Mutating a nanobody against a Vibrio GreA/GreB domain protein

The target was a Vibrio protein containing a transcription elongation factor GreA/GreB C-terminal domain, and the sequence used may represent only one domain of it. Its binding site consisted mainly of loops and strands rich in acidic residues. The binder was a nanobody (VHH) of 123 residues.

Target sequence: MIVDMNKSQLKEEIVSMLQQQHNITLDAVNQAVASATDKETIPEHKYDTLALEAAYLAHGQAMRVTESEERIRQFLALDLPQNPDQVTLGCLVALRDENASLHWFFVSPVSGGLKVNWQGLSIILVTFQSPLGKALRGKELGDDVEYLVGNETKYYQVETIF

Starting nanobody: QVKLEESGGGSVQAGGSLRLSCAASGHISSIKSAGWFRQVPGKEREGVARILIYDGRTWYADSVRDRFTISQDNAKNTVYLQMNSLKLEDTAIYYCTLRLRTPNPSEPGDRVWGQGTQVTVSS

A model of the two together, with the target as the first chain:
Amino acid sequence: MIVDMNKSQLKEEIVSMLQQQHNITLDAVNQAVASATDKETIPEHKYDTLALEAAYLAHGQAMRVTESEERIRQFLALDLPQNPDQVTLGCLVALRDENASLHWFFVSPVSGGLKVNWQGLSIILVTFQSPLGKALRGKELGDDVEYLVGNETKYYQVETIF
Amino acid sequence: QVKLEESGGGSVQAGGSLRLSCAASGHISSIKSAGWFRQVPGKEREGVARILIYDGRTWYADSVRDRFTISQDNAKNTVYLQMNSLKLEDTAIYYCTLRLRTPNPSEPGDRVWGQGTQVTVSS
Repeated sequence: MIVDMNKSQLKEEIVSMLQQQHNITLDAVNQAVASATDKETIPEHKYDTLALEAAYLAHGQAMRVTESEERIRQFLALDLPQNPDQVTLGCLVALRDENASLHWFFVSPVSGGLKVNWQGLSIILVTFQSPLGKALRGKELGDDVEYLVGNETKYYQVETIF
Repeated sequence: QVKLEESGGGSVQAGGSLRLSCAASGHISSIKSAGWFRQVPGKEREGVARILIYDGRTWYADSVRDRFTISQDNAKNTVYLQMNSLKLEDTAIYYCTLRLRTPNPSEPGDRVWGQGTQVTVSS
């Protein structure tokens, strides 16, 4: 078996990545707020326009902070199945494509598309709301997985479920 | 249609062994995988063991790992579950199940179930 899995370590790694993204978003909010309130660097005539634009940007960034916090909370609440027999939330899944290459996905309630490098594996988070996630839901070892990306049909077979 | 014939259930004392058999008949060239589930009355059905017919890969529930062995005899289209070191908590109705290979893998209902066989483990 290629991976001697401690999924708790993988979960901790993903949480760390989500926290880093959150901190970047939070820093952007703090800078936008500082710009909206800094009267010393803006000519008086332009204060209303520039400050209002900065306030709109700060509001948008603050909404992103709230969304980021919610994603982290949902991910932390995720229970990890220990020995799953089908693809459910919290599974780490290896899919084999038509060229016999393996692709690794972690089934997450949030943050679909996030890429994580862990123990030499490139892992992509997938949600059940995505085309791939819908095709993976409930699949068992050896099952075929088929879904559309644009006009192209992708085909995999479930190689391993952790 | 594919039909399943289960055998090998019964009563045994704790620490004993039983071997369950599941023979498939009918249009059997379409079988992708086989397995066993079990159900204790009042609880949900749980997976016990599974085998991919094509390459022989297996899966086992943690509660039976190292005690149960699933195997196949492709010449007889039969799958076996060898149950060793049986415990009181292994008492259940055991169901053989098959997953069928379909031309359209997204179609539902590709699983066939046996009628179930009682396994009773006593002290």

Residues are numbered sequentially along each chain, not by an antibody scheme. All structures and effects on binding were computed, and none was measured.

In the starting complex, the binder's K32 in CDR1, R50 in CDR2, and R99 and R111 in CDR3 formed salt bridges with a target patch made of E140 and D143. Binder L52 rested on the intervening target residues, L141 and G142. Binder R57 reached E159 on a target strand, while binder W59, Y60 and D62 met the target loop running from N83 to D85. Each trial was made on, and compared with, the best design up to that point, called the parent sequence.

1. Scoring of D55→S/R57→S against the target placed it below the parent sequence in predicted binding. In the binder's CDR2, D55 had made no steady contact, whereas R57 had formed a salt bridge with target E159 and a hydrogen bond to its backbone. The variant could not be placed reliably on the target. Serine is short and uncharged, so loss of the arginine was the likelier cause, although the mutations were not separated.

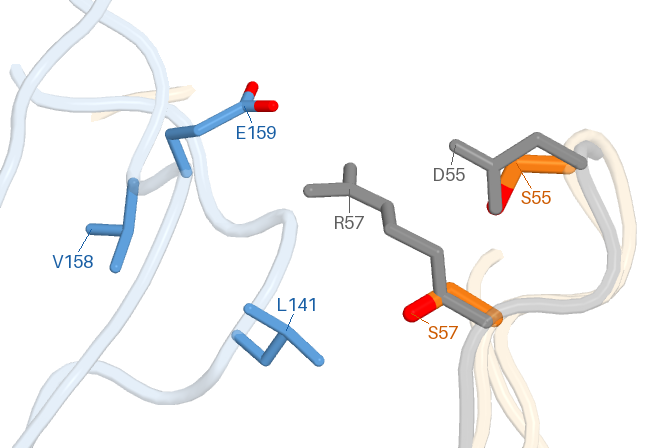
D55→S/R57→S is overlaid on the parent pose near target L141, V158 and E159, with old side chains in gray, new ones in orange and target residues in blue. Throughout, dashed lines are the polar contacts of just the one model drawn; the discussion ignores those that don't recur across predictions.

2. Introducing L52→W into the binder sharply lowered its predicted affinity. The leucine had lain against target L141 and G142, and with tryptophan no dependable complex emerged. Glycine lets a partner come close to the backbone, so there may have been too little room for an indole ring.

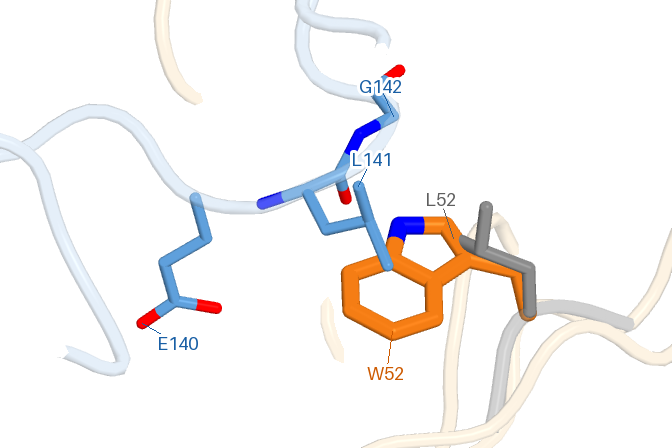
L52→W is overlaid on the parent pose beside target E140, L141 and G142.

3. K32→D/R99→S was predicted to impair binding severely. Binder K32 had paired with target D143, and binder R99 with target E140 and D143. The variant had no convincing binding position. Removing positive charges and adding a carboxylate probably made the binder a poor match for this acidic patch, but the share of each mutation was unresolved.

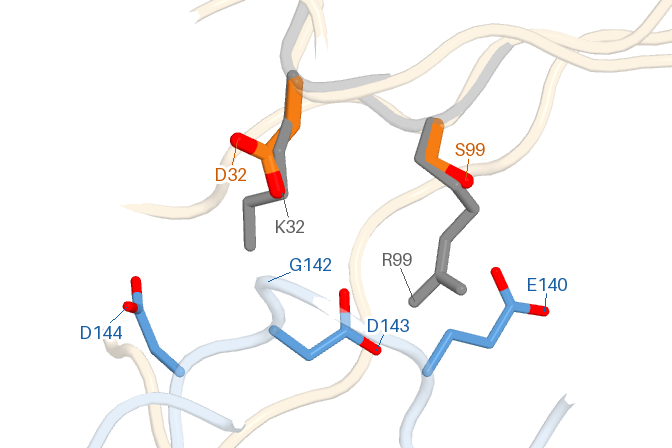
K32→D/R99→S is shown on the parent pose with target E140, G142, D143 and D144.

4. In the model, binding after R50→K/R111→Y moved upward relative to the parent sequence. Both arginines had formed salt bridges with target E140. Binder K50 kept that pairing and also reached target D85, adding a salt bridge and packing there, while binder Y111 hydrogen-bonded to E140. Binder W59 gained a hydrogen bond to the backbone of target N83. Positive charge may have been better distributed once it was less crowded around E140. Both mutations were carried forward, with neither credited alone.

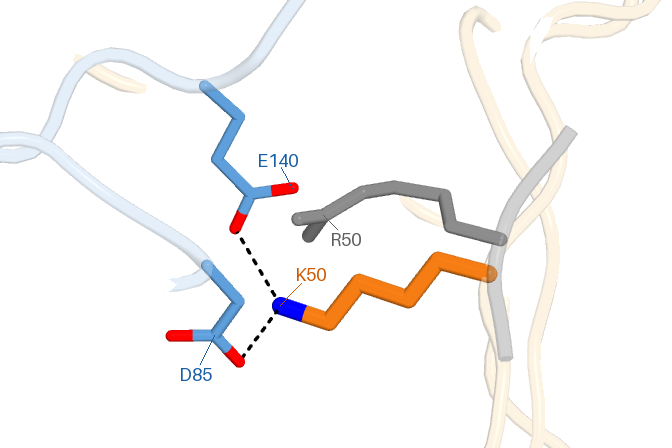
R50→K is shown with target D85 and E140.

5. Once W59→H was made, the binder was expected to grip the target far more loosely than the parent sequence did. This CDR2 tryptophan had packed against target N83 and D85 and hydrogen-bonded to N83 and to the backbone of N83 and P84. The histidine variant could not be positioned with confidence. Histidine can also donate a hydrogen bond, but its smaller ring probably could not cover the loop as the indole had.

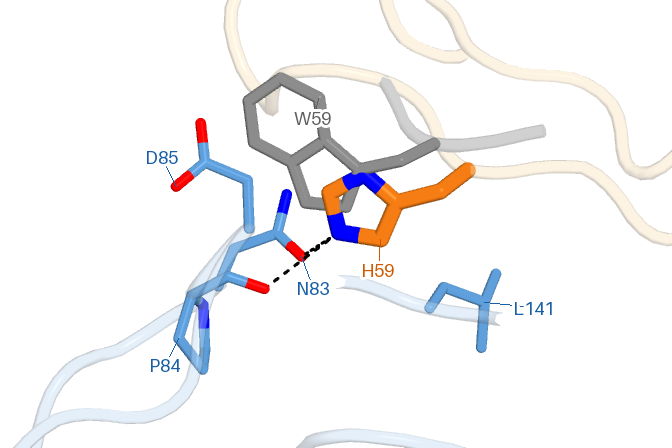
W59→H is shown with target N83, P84, D85 and L141.

6. Scoring of K50→D/L52→M placed its predicted binding far below that of the parent sequence. Binder K50 had bridged target D85 and E140, and binder L52 had touched target L141. No reliable arrangement was found for the variant. Repulsion of an aspartate set between acidic residues was a plausible cause, although the longer, more flexible methionine may have contributed.

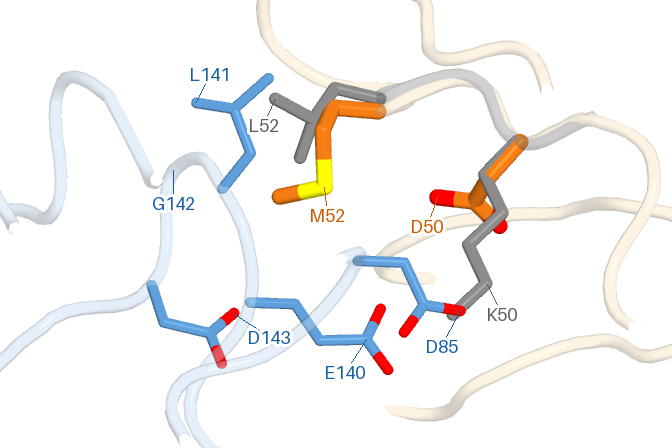
K50→D/L52→M is overlaid on the parent pose near target D85 and E140 through D143.

7. Introducing L52→R/S106→R greatly lowered the binder's computed affinity. Binder L52 had made nonpolar contact with target L141, and S106 in CDR3 had hydrogen-bonded to the backbone of target E146. The variant's placement was uncertain. Either arginine may have been too bulky for its position, and extra positive charge was evidently not sufficient, even against an acidic surface.

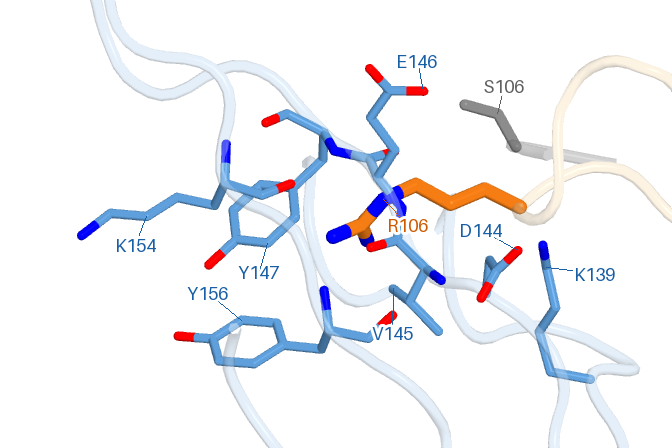
S106→R is shown on the parent pose among target residues including K139, D144, V145 and E146.

8. R57→K probably impaired binding, according to the prediction. The lysine kept the salt bridge to target E159 and the hydrogen bond to its backbone, and added packing against target L141. Elsewhere, binder K50 stopped packing against target D85, and binder W59 lost its bond to the backbone of target N83. The shorter side chain may have shifted the binder, so that a conservative mutation cost contacts at a distance.

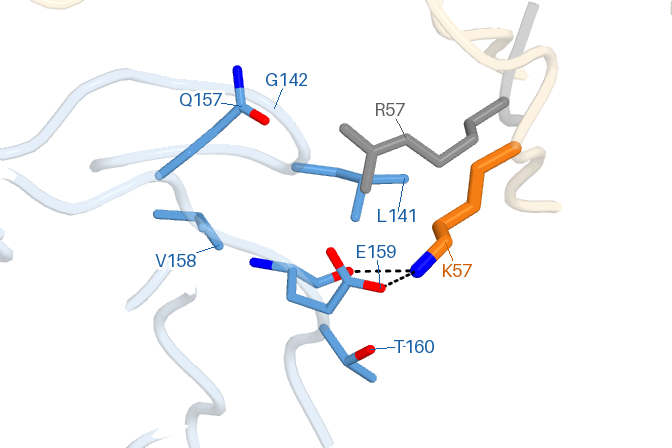
R57→K is shown with target L141, G142 and Q157 through T160.

9. Modelled binding after W59→H/R99→K moved steeply downward from that of the parent sequence. Binder W59 had held the target's N83 loop, and binder R99 had paired with target E140 and D143. The variant yielded no trustworthy complex. Since W59→H alone had caused a large drop, this trial revealed little about lysine at position 99.

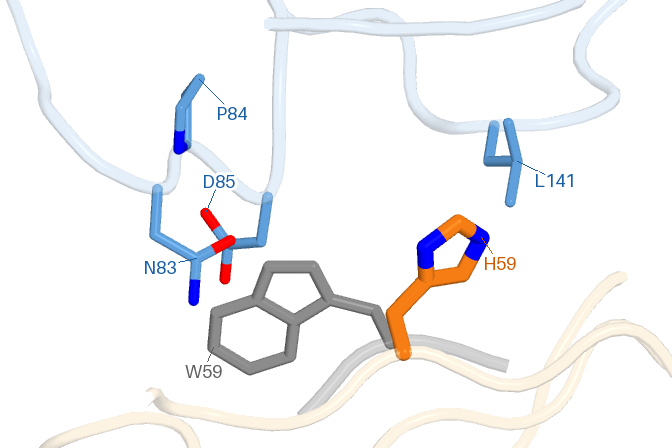
W59→H is overlaid on the parent pose with target N83, P84, D85 and L141.

10. Once R99→E was made, the binder was predicted to hold the target much more loosely than the parent sequence did. The arginine had rested against target E140 and formed salt bridges with it and D143, whereas the glutamate variant had no well-defined position. Reversing the charge presumably turned attraction into repulsion.

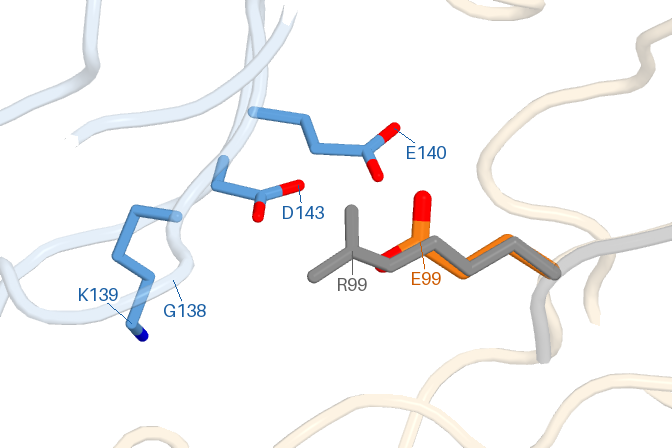
R99→E is shown on the parent pose with target G138, K139, E140 and D143.

11. Scoring of L52→V/Y54→F against the target placed it above the parent sequence in predicted binding. Binder V52 touched target L141 and G142, where the parent's leucine had touched only L141. Nearby in CDR2, F54 packed against target Q157, whereas the tyrosine had lacked a steady partner. Binder K50 and W59 also gained packing against target E140 and P84, respectively. The compact valine may have let CDR2 settle closer, but its effect was not separated from that of the phenylalanine. Both were carried forward.

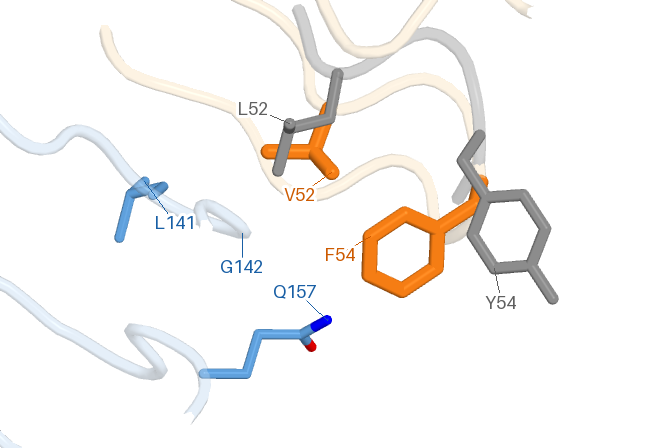
L52→V/Y54→F is shown with target L141, G142 and Q157.

12. Introducing K32→R/W59→R lowered the binder's predicted affinity. Binder R32 paired with target D144 in place of D143. Binder R59 retained the hydrogen bonds to the target's N83 loop but no longer packed against P84, and binder K50 lost its hold on target D85. New contacts from binder R57 to target L141 and from the backbone of binder E107 to target K139 did not compensate. The shape of the indole may thus have mattered beyond its hydrogen bonding, though either mutation could have been responsible.

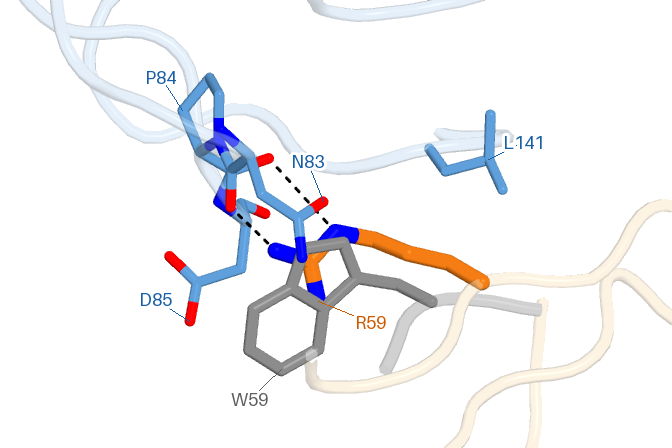
W59→R is shown with target N83, P84, D85 and L141.

13. R57→Y was predicted to impair binding greatly. The arginine had hydrogen-bonded to the backbone of target V158 and E159 and paired with the E159 carboxylate. With tyrosine, the binder could not be docked convincingly. Together with the serine and lysine variants, this suggested that the position benefited from both the charge and the reach of arginine.

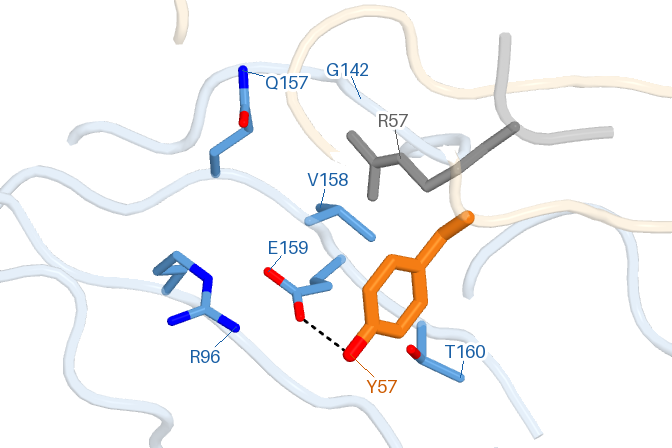
R57→Y is shown with target R96, G142 and Q157 through T160.

14. In the model, binding after E107→P/Y111→W fell far below that of the parent sequence. In CDR3, E107 had only grazed target K139, and the proline made no lasting contact. Binder W111 packed against target E140 without the tyrosine's hydrogen bond. Binder K32 gained packing against target G142, but binder V52 lost it, and binder W59 lost packing against target P84. Either the missing hydrogen bond or a proline constraint on the loop could have accounted for the drop.

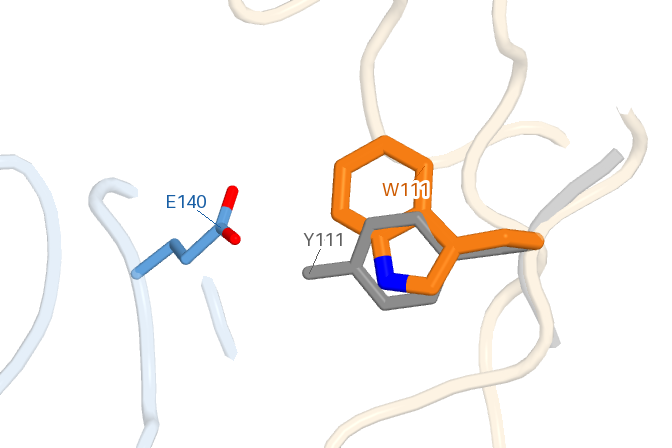
Y111→W is shown with target E140.

15. Once K32→V was made, the binder was expected to grip the target more tightly than the parent sequence did. The lysine had packed against target D143 and formed a salt bridge with it, whereas the valine lay against target G142. Binder R99 kept its own bridge to D143 and gained packing there, along with a hydrogen bond to the backbone of target G138. The backbone of binder E107 also bonded to target K139. The lysine's charge was apparently dispensable, perhaps because R99 already served D143. The mutation was kept.

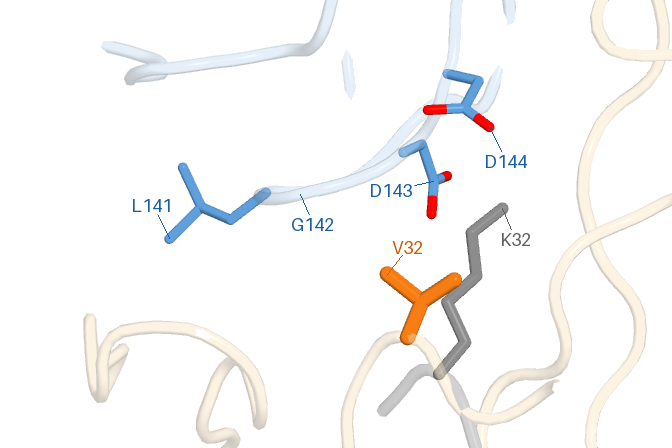
K32→V is shown with target L141, G142, D143 and D144.

The best design carried K32→V/R50→K/L52→V/Y54→F/R111→Y. Its predicted binding was far better than that of the starting nanobody, and its interface was modelled with confidence.

Final nanobody: QVKLEESGGGSVQAGGSLRLSCAASGHISSIVSAGWFRQVPGKEREGVAKIVIFDGRTWYADSVRDRFTISQDNAKNTVYLQMNSLKLEDTAIYYCTLRLRTPNPSEPGDYVWGQGTQVTVSS

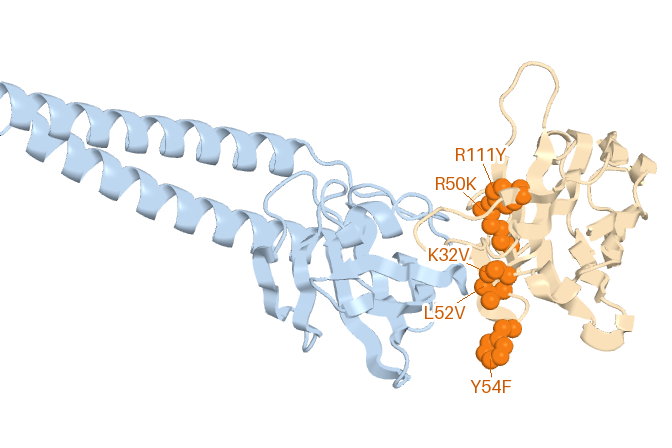
The whole final complex is shown with the target in pale blue, the binder in pale orange and the side chains that differ from the start as orange spheres.

Against this target, the predictions favored precisely placed positive charges: binder K50 between target D85 and E140, binder R99 across target E140 and D143, and arginine specifically at binder position 57, facing target E159. They favored tryptophan at binder position 59 over the target's N83 loop, supported by framework residues Y60, D62 and R65. Compact nonpolar side chains at binder positions 32 and 52 suited the surface around target L141 and G142, and binder Y111 supplied a neutral hydrogen bond to target E140. In CDR3, R101 and P105 through E107 completed the interface along target K139, D144 and E146. The case for binder F54 was weaker, since it was never tested alone and was not among the final contacts.

The predictions disfavored an acidic residue at binder position 99, a bulky one at 52, and every replacement tried for R57 or W59. On the less direct evidence of paired mutations, they also argued against aspartate at binder position 50, arginine at 106, and proline at 107 combined with tryptophan at 111.